# Designing a nanobody against YhbY

The target is the ribosome assembly RNA-binding protein YhbY from Gammaproteobacteria.

Target sequence: MSLQARERRNLRRVGHHLDPVVTIGDGGVSDGVIAETNRALKDHELIKVRLPAVEREDRRALADALCAACRAELVQSIGRIVLIYRAAAEPDPNKSNVLRHQLAR

Starting nanobody, numbered sequentially along the chain: EVQLVESGGGVVQPGGSLRLSCVASRIISSISVFAWYRQTPGNQRDWLATIYSGGSTTYADSVKGRFTVSRDNAKNTVYLQMNSLRPEDTALYYCRDVVRLYWGQGTLVTVSS

Modelled complex:
Amino acid sequence: MSLQARERRNLRRVGHHLDPVVTIGDGGVSDGVIAETNRALKDHELIKVRLPAVEREDRRALADALCAACRAELVQSIGRIVLIYRAAAEPDPNKSNVLRHQLAR
Amino acid sequence: EVQLVESGGGVVQPGGSLRLSCVASRIISSISVFAWYRQTPGNQRDWLATIYSGGSTTYADSVKGRFTVSRDNAKNTVYLQMNSLRPEDTALYYCRDVVRLYWGQGTLVTVSS
Repeated sequence: MSLQARERRNLRRVGHHLDPVVTIGDGGVSDGVIAETNRALKDHELIKVRLPAVEREDRRALADALCAACRAELVQSIGRIVLIYRAAAEPDPNKSNVLRHQLAR
Repeated sequence: EVQLVESGGGVVQPGGSLRLSCVASRIISSISVFAWYRQTPGNQRDWLATIYSGGSTTYADSVKGRFTVSRDNAKNTVYLQMNSLRPEDTALYYCRDVVRLYWGQGTLVTVSS
């Protein structure tokens, strides 16, 4: 399931000011990184992840692998930062970056 | 921990073909993504191709149409089929596990008369 163009544009706008909450180190997309990313997606739904300093072609493939492992959508990629999204079944209005932004409108 | 072992390199005449193999030391997860690179002395490693867990592939322009990457997850193996080889394809060829950031040791391909 892919995001519609309007949804993607809205998520990019919401994500513009977010700081990364997950950093992928020299071990790549380890089980620990997957667990940390899944927790962050459950809490926040929309998060930024910092990728390691690798070749550009590897950076895209690494981001795609992370998204596949976490069942997340890749919303945006700028340099070593990726913005990824997964809707929570029961999003927490105090933690969800999507809900907080909607309510603050 | 994943260790990667490339094989299949050798000497071949221009216009010839070779198939490289990359065997992982452990069972490869369904999320694994592999790439092939090559390197000549004094130069950085050049990206050639990537194969994703679902089987989709991307290629560098320099090898598109001549090289084909494939995978056999049951055998923990990634392949690079190289056709229409040219002297400029002479290099040390590396397999890379993009997810876990491992390199293989490399296998040498020489294209010469």

All structures and binding effects described here are predicted by computation, not measured in a laboratory.

## The binder's loops along the target helix

Problem: The starting nanobody is the first template. What happens when it takes tyrosine 52 to leucine in CDR2 and arginine 96 to proline in CDR3?

Solution: The design underperforms in silico and is set aside. In the template, Tyr52 rests against target Ala61 and Asp64, and Arg96 forms a salt bridge with target Asp58. No reliable placement emerges after the edits. Proline removes the charge and constrains the backbone, while leucine gives up the broad ring, so either could be responsible.

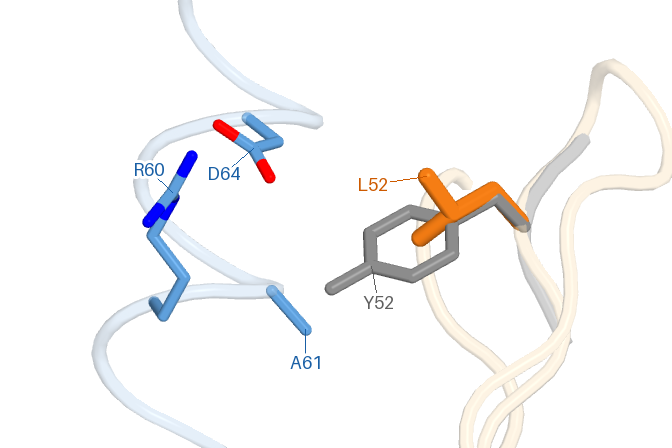
Tyrosine 52 to leucine, laid onto the template's pose near target Arg60, Ala61 and Asp64, with the old side chain gray, the new one orange and target residues blue. Here and below, any dashes link polar atoms that lie close in one sampled model; the text counts only contacts that most of the models share.

Problem: How does the template respond to phenylalanine 34 to tryptophan in CDR1, glycine 54 to aspartate in CDR2 and arginine 96 to lysine?

Solution: This design outperforms it in silico and becomes the template. Lys96 keeps the salt bridge with target Asp58 and also nestles against that residue, perhaps because its slimmer tip fits more closely. Binder positions 34 and 54 make no lasting target contact before or after, but their share of the gain cannot be separated out.

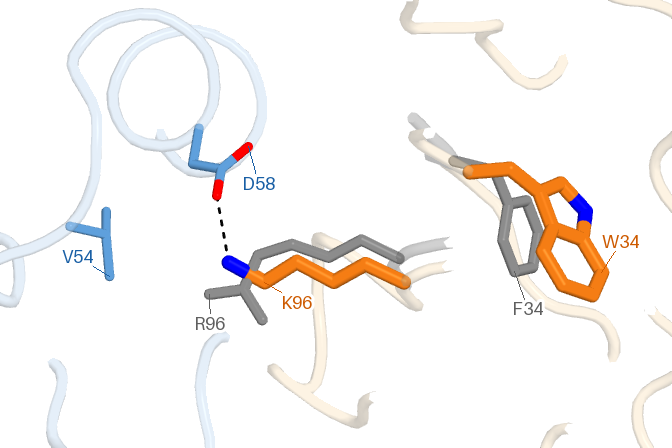
Arginine 96 to lysine and phenylalanine 34 to tryptophan, with target Val54 and Asp58.

Problem: What comes of two CDR2 edits, serine 53 to isoleucine and threonine 58 to serine?

Solution: The pair outperforms the template in silico and is carried forward. Ser53 has no stable partner, whereas Ile53 reaches target Ala65. Binder Ile31 adds a contact with target Ala68, although binder Val99 loses its packing against target Val29. Binder position 58 stays out of contact. Covering the helix's alanines with nonpolar side chains plausibly helps.

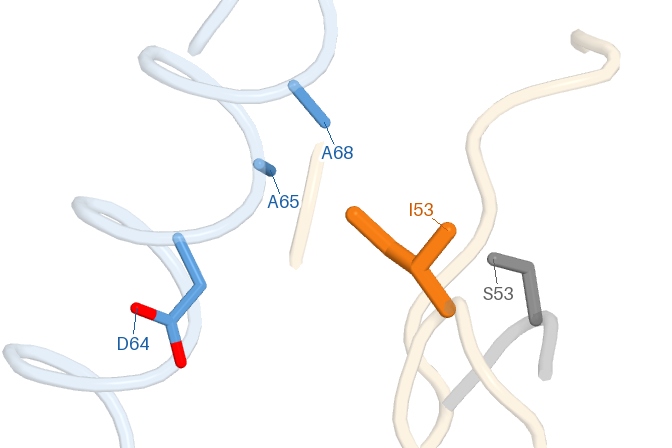
Serine 53 to isoleucine, with target Asp64, Ala65 and Ala68.

## The acidic patch and the glycine-rich loop

Problem: How do alanine 35 to lysine in CDR1 and leucine 101 to methionine in CDR3 fare?

Solution: They underperform in silico, and the template stays. Ala35 only grazes target Asp58, while Lys35 forms salt bridges with target Glu55, Glu57 and Asp58. However, the binder's framework lets go of those same residues: Tyr37 loses Glu55 and its hydrogen bond to Asp58, and Trp47 loses Glu57. Met101 keeps leucine's contacts with target Asp26 and Gly28, trading Val54 for Pro52. The new charge pairs may displace more useful interactions.

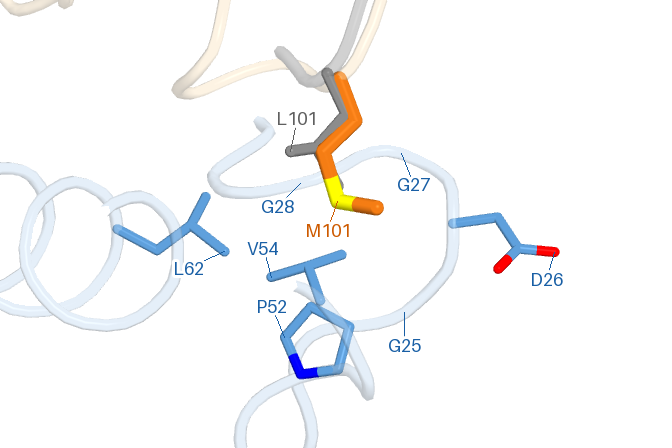
Leucine 101 to methionine, with target Asp26, Gly28, Pro52 and Val54.

Problem: What follows from tyrosine 52 to valine together with lysine 96 to arginine?

Solution: In silico the design underperforms by a wide margin and is dropped. The template's Tyr52 lies against target Arg60 and Ala61, and its Lys96 pairs with target Asp58, but the edited binder cannot be placed with confidence. Valine may be too short to cover the helix, and arginine undoes an accepted edit.

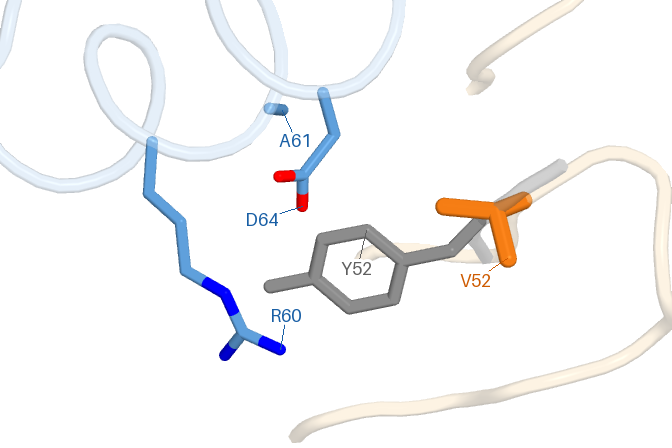
Tyrosine 52 to valine, laid onto the template's pose near target Arg60, Ala61 and Asp64.

Problem: Where do isoleucine 53 to phenylalanine and leucine 101 to glutamine leave the binder?

Solution: It underperforms the template in silico, so neither edit is kept. Phe53 meets target Ala68 instead of Ala65, and binder Tyr52 adds target Asp64. Gln101 touches only target Gly27, where leucine covers Asp26, Gly28 and Val54. A polar amide probably fills this spot less well than a branched hydrocarbon.

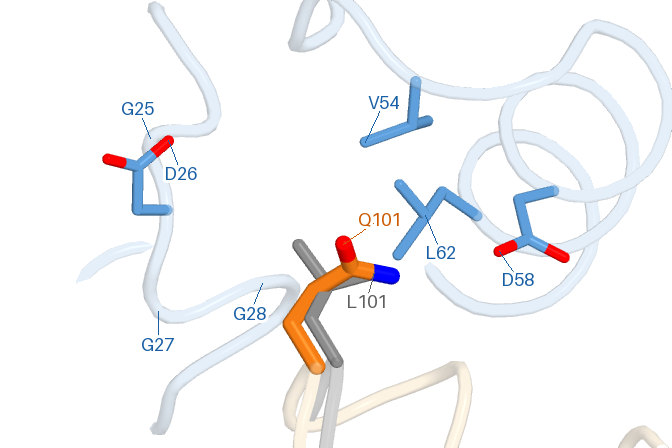
Leucine 101 to glutamine, with target Asp26, Gly27, Gly28 and Val54.

## The helix face around target Asp58 and Ala61

Problem: What is the effect of valine 33 to alanine in CDR1 and valine 98 to alanine in CDR3?

Solution: The design outperforms the template in silico and replaces it. Both valines press on target Ala61, and Val98 also on target Asp58, whereas the alanines only brush the helix. Binder Ile53 leaves target Ala65, but binder Trp47 gains target Glu55, binder Tyr52 gains target Glu57, and binder Ser56 hydrogen-bonds to target Arg60. Less bulk at the center may let the surrounding residues settle closer.

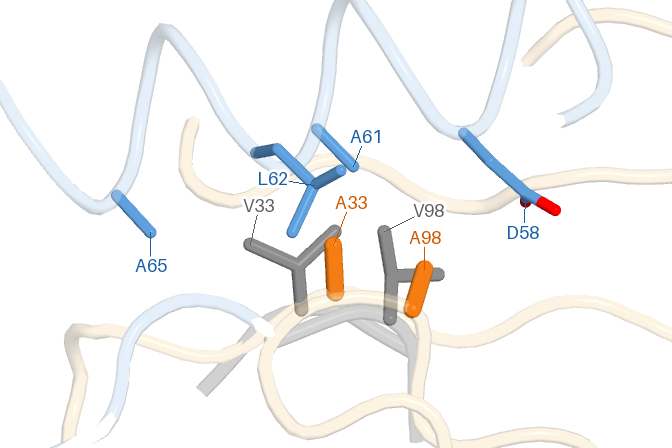
Valine 98 to alanine and valine 33 to alanine, with target Asp58, Ala61, Leu62 and Ala65.

Problem: How does aspartate 54 to serine combine with lysine 96 to arginine?

Solution: The combination underperforms heavily in silico and is discarded. In the current template, binder Asp54 forms a salt bridge with target Arg60, as Lys96 does with target Asp58. Neither Ser54 nor Arg96 holds a target contact. Arginine does pair with Asp58 in the starting nanobody, so its fit may depend on its surroundings.

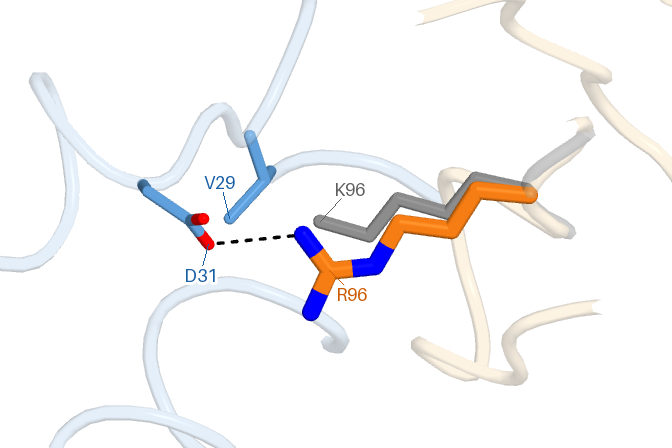
Lysine 96 to arginine, with the old binder laid onto the new pose near target Val29 and Asp31.

Problem: What do alanine 33 to aspartate and, in CDR2, threonine 50 to glycine produce?

Solution: They produce a design that underperforms sharply in silico, leaving the template unchanged. Ala33 skims target Ala61 and Thr50 skims target Glu57, and the edited binder has no dependable pose. Aspartate brings negative charge toward an already acidic helix, and glycine may loosen the strand supporting CDR2.

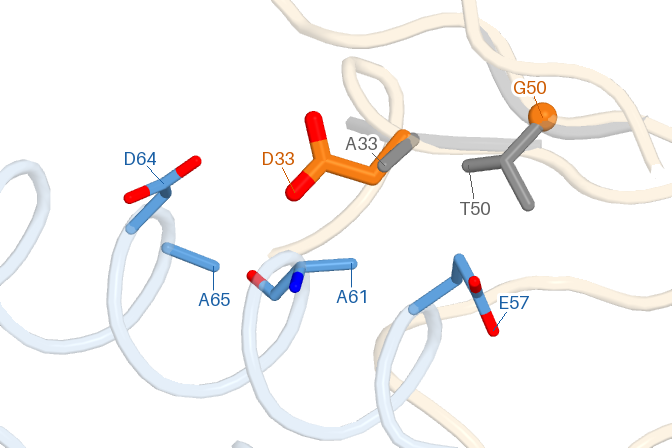
Alanine 33 to aspartate and threonine 50 to glycine, laid onto the template's pose near target Glu57, Ala61, Asp64 and Ala65.

Problem: What happens with two CDR3 edits, lysine 96 to arginine and leucine 101 to histidine?

Solution: This design underperforms badly in silico and is not kept. The template's Lys96 pairs with target Asp58, and its Leu101 now lies against target Asp26, Gly28 and Leu62. After the edits, the binder's position is uncertain. Histidine's polar ring may suit that spot poorly. Every return to Arg96 so far accompanies a large drop, though always alongside another edit.

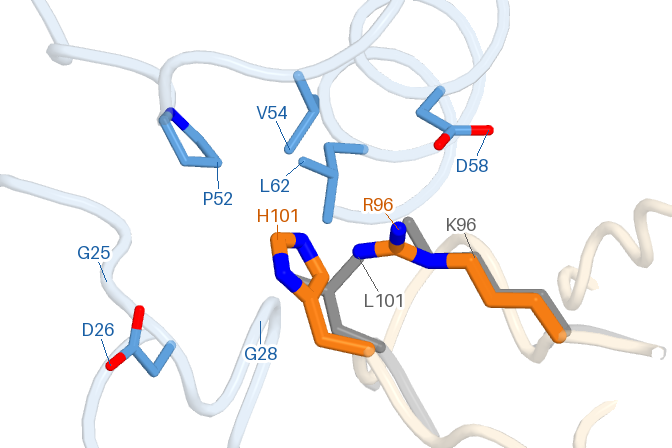
Leucine 101 to histidine and lysine 96 to arginine, with target Asp26, Gly28, Asp58 and Leu62.

Problem: And if the same positions take lysine 96 to isoleucine and leucine 101 to lysine?

Solution: The result underperforms greatly in silico, and the template stands. No convincing complex is predicted. Isoleucine cannot replace the salt bridge to target Asp58, and lysine puts a charge where leucine meets target Leu62. The binder's net charge is unchanged, which suggests that where the charge sits matters.

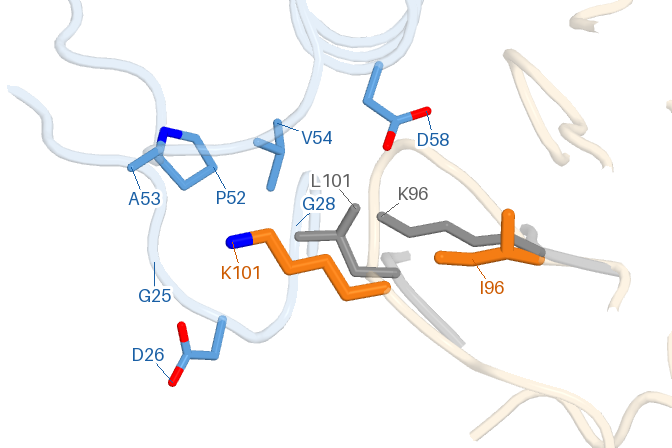
Leucine 101 to lysine and lysine 96 to isoleucine, laid onto the template's pose near target Asp26, Gly28 and Asp58.

## CDR1, CDR2 and the target's Arg60 to Ala69

Problem: How does the binder take isoleucine 31 to phenylalanine in CDR1 with isoleucine 53 to serine?

Solution: It performs about level with the template in silico, and the template is retained. Phe31 covers target Ala65, Ala68 and Ala69 just as isoleucine does, while Ser53 gives up the contact Ile53 now makes with target Asp64. This edge of the interface seems tolerant, although the edits could be offsetting each other.

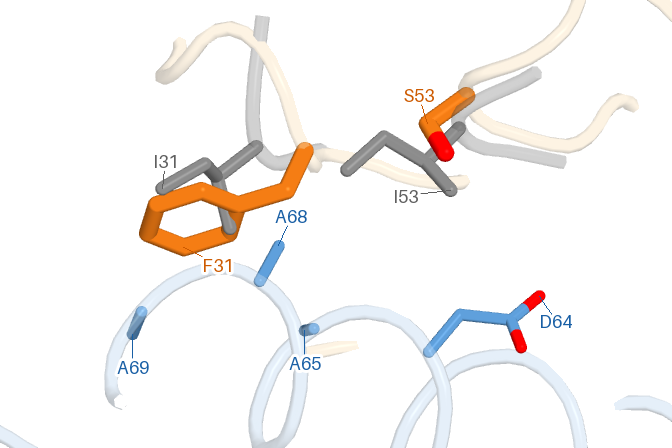
Isoleucine 31 to phenylalanine and isoleucine 53 to serine, with target Asp64, Ala65, Ala68 and Ala69.

Problem: What results from tyrosine 52 to tryptophan, isoleucine 53 to lysine and leucine 101 to tyrosine?

Solution: The design underperforms steeply in silico and is rejected. The binder docks differently. Trp52 leaves tyrosine's site on target Glu57, Arg60 and Ala61 for target Asp26, Pro52, Val54, Asp58 and Leu62, partly where Leu101 normally sits. Lys53 trades target Asp64 for a salt bridge with Glu57, and Tyr101 moves to target Ile34. The larger rings may not fit the original arrangement.

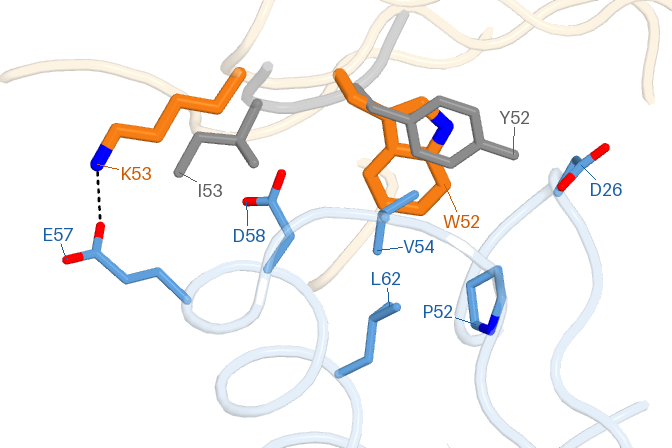
Tyrosine 52 to tryptophan and isoleucine 53 to lysine, with the old binder laid onto the new pose near target Asp26, Glu57, Asp58 and Leu62.

Problem: How does tyrosine 52 to tryptophan fare beside aspartate 54 to asparagine?

Solution: Together they underperform by a long way in silico and are left behind. Trp52 retains only target Arg60, and neutral Asn54 loses the salt bridge to it. Binder Ser56 also releases Arg60, while binder Ile53 and Arg100 lose target Asp64 and Asp31, respectively. Binder Val99 gains target Ala61, but the disturbance appears to spread well beyond CDR2.

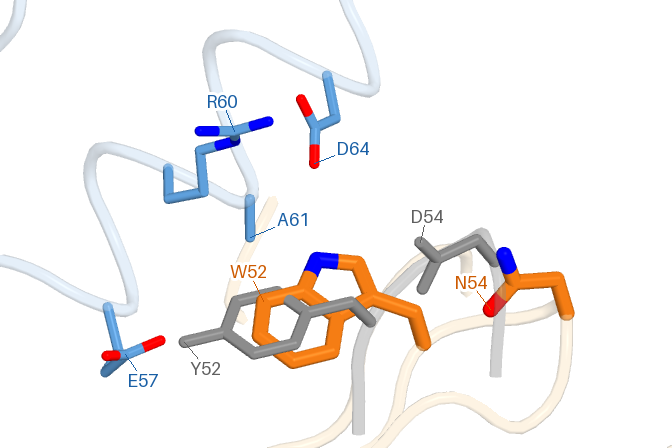
Tyrosine 52 to tryptophan and aspartate 54 to asparagine, with target Glu57, Arg60, Ala61 and Asp64.

Problem: What if the template takes aspartate 54 to glycine and alanine 98 to valine?

Solution: The design underperforms in silico, so Asp54 and Ala98 stay. Gly54 cannot pair with target Arg60. Val98 presses on target Asp58 and Ala61 again, and binder Ile53 returns to target Ala65. The contacts that binder Trp47, Tyr52 and Ser56 gained with the alanine edits disappear. This fits the idea that position 98 needs to be small, though the lost salt bridge may also contribute.

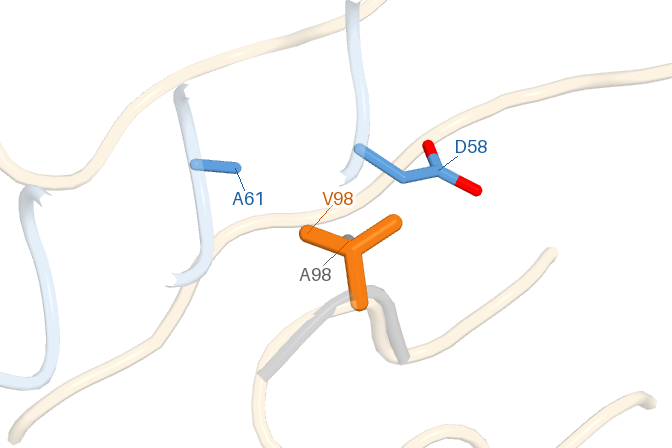
Alanine 98 to valine, with target Asp58 and Ala61.

## CDR3 beside the target's Val29 to Asp31

Problem: What is the outcome of tyrosine 52 to lysine with arginine 100 to serine in CDR3?

Solution: The design underperforms severely in silico and is not adopted. Arg100 hydrogen-bonds to the backbone of target Val29, lies against Ser30 and forms a salt bridge with Asp31. Short Ser100 merely brushes target Asp26, Gly27 and Gly28. Lys52 pairs with target Asp64 but abandons tyrosine's site, and binder Trp47, Ile53 and Ser56 each lose a contact. The new salt bridge apparently cannot compensate.

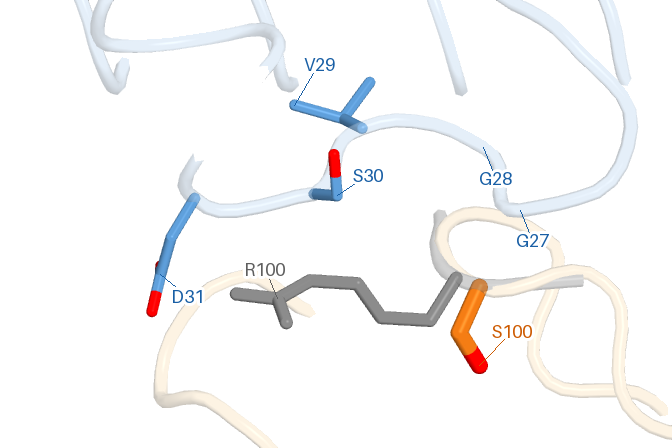
Arginine 100 to serine, with target Gly27, Gly28, Val29, Ser30 and Asp31.

Problem: How do isoleucine 31 to phenylalanine and, in CDR3, valine 99 to tryptophan compare with the template?

Solution: They underperform it substantially in silico and are not carried forward. Trp99 keeps valine's backbone hydrogen bond with target Val29, adds another bond to that backbone and still touches target Ala65, but no longer nestles against Val29. Phe31 holds target Ala68 and Ala69 but loses Ala65. Since Phe31 appears earlier without an overall penalty, tryptophan's bulk is the likelier cause.

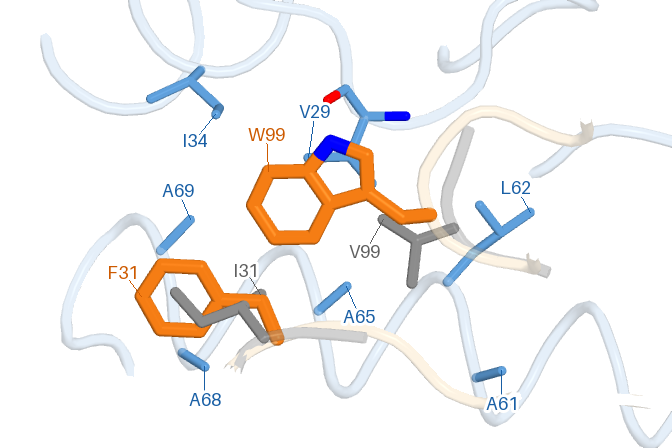
Valine 99 to tryptophan and isoleucine 31 to phenylalanine, with target Val29, Ala65, Ala68 and Ala69.

## The whole interface

The best design is the template left by the two valine-to-alanine edits. It far outperforms the starting nanobody in silico and has a confidently predicted interface. It carries Ala33, Trp34, Ile53, Asp54, Ser58, Lys96 and Ala98.

Final sequence: EVQLVESGGGVVQPGGSLRLSCVASRIISSISAWAWYRQTPGNQRDWLATIYIDGSTSYADSVKGRFTVSRDNAKNTVYLQMNSLRPEDTALYYCKDAVRLYWGQGTLVTVSS

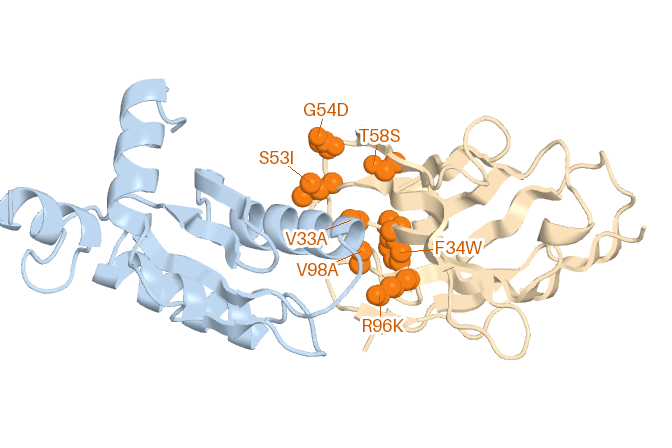
The final complex, with the target pale blue, the binder pale orange and side chains that differ from the start as orange spheres.

Because the edits come in groups, individual preferences are inferences. The predictions favor a binder with well-placed charges: Lys96 against target Asp58, Arg100 against target Asp31, and Asp54, supported by Ser56, against target Arg60. They favor tyrosine at binder position 52, lying over target Glu57, Arg60 and Ala61, and framework Tyr37 and Trp47 in contact with the acidic patch.

Medium-sized nonpolar side chains suit the flanks: binder Ile31 on the helix's alanines, Val99 against target Val29 with its backbone hydrogen bond, and Leu101 between the target's glycine-rich loop and Leu62. Small side chains are favored at binder positions 33 and 98, facing target Ala61, while 31 and 53 appear more tolerant.

The predictions discourage replacing binder Tyr52 or Lys96, even with similar residues, and removing the charge at 54 or 100. They also weigh against bulk at 98 or 99, aspartate at 33, polar side chains at 101, and new salt bridges that come at the cost of existing contacts.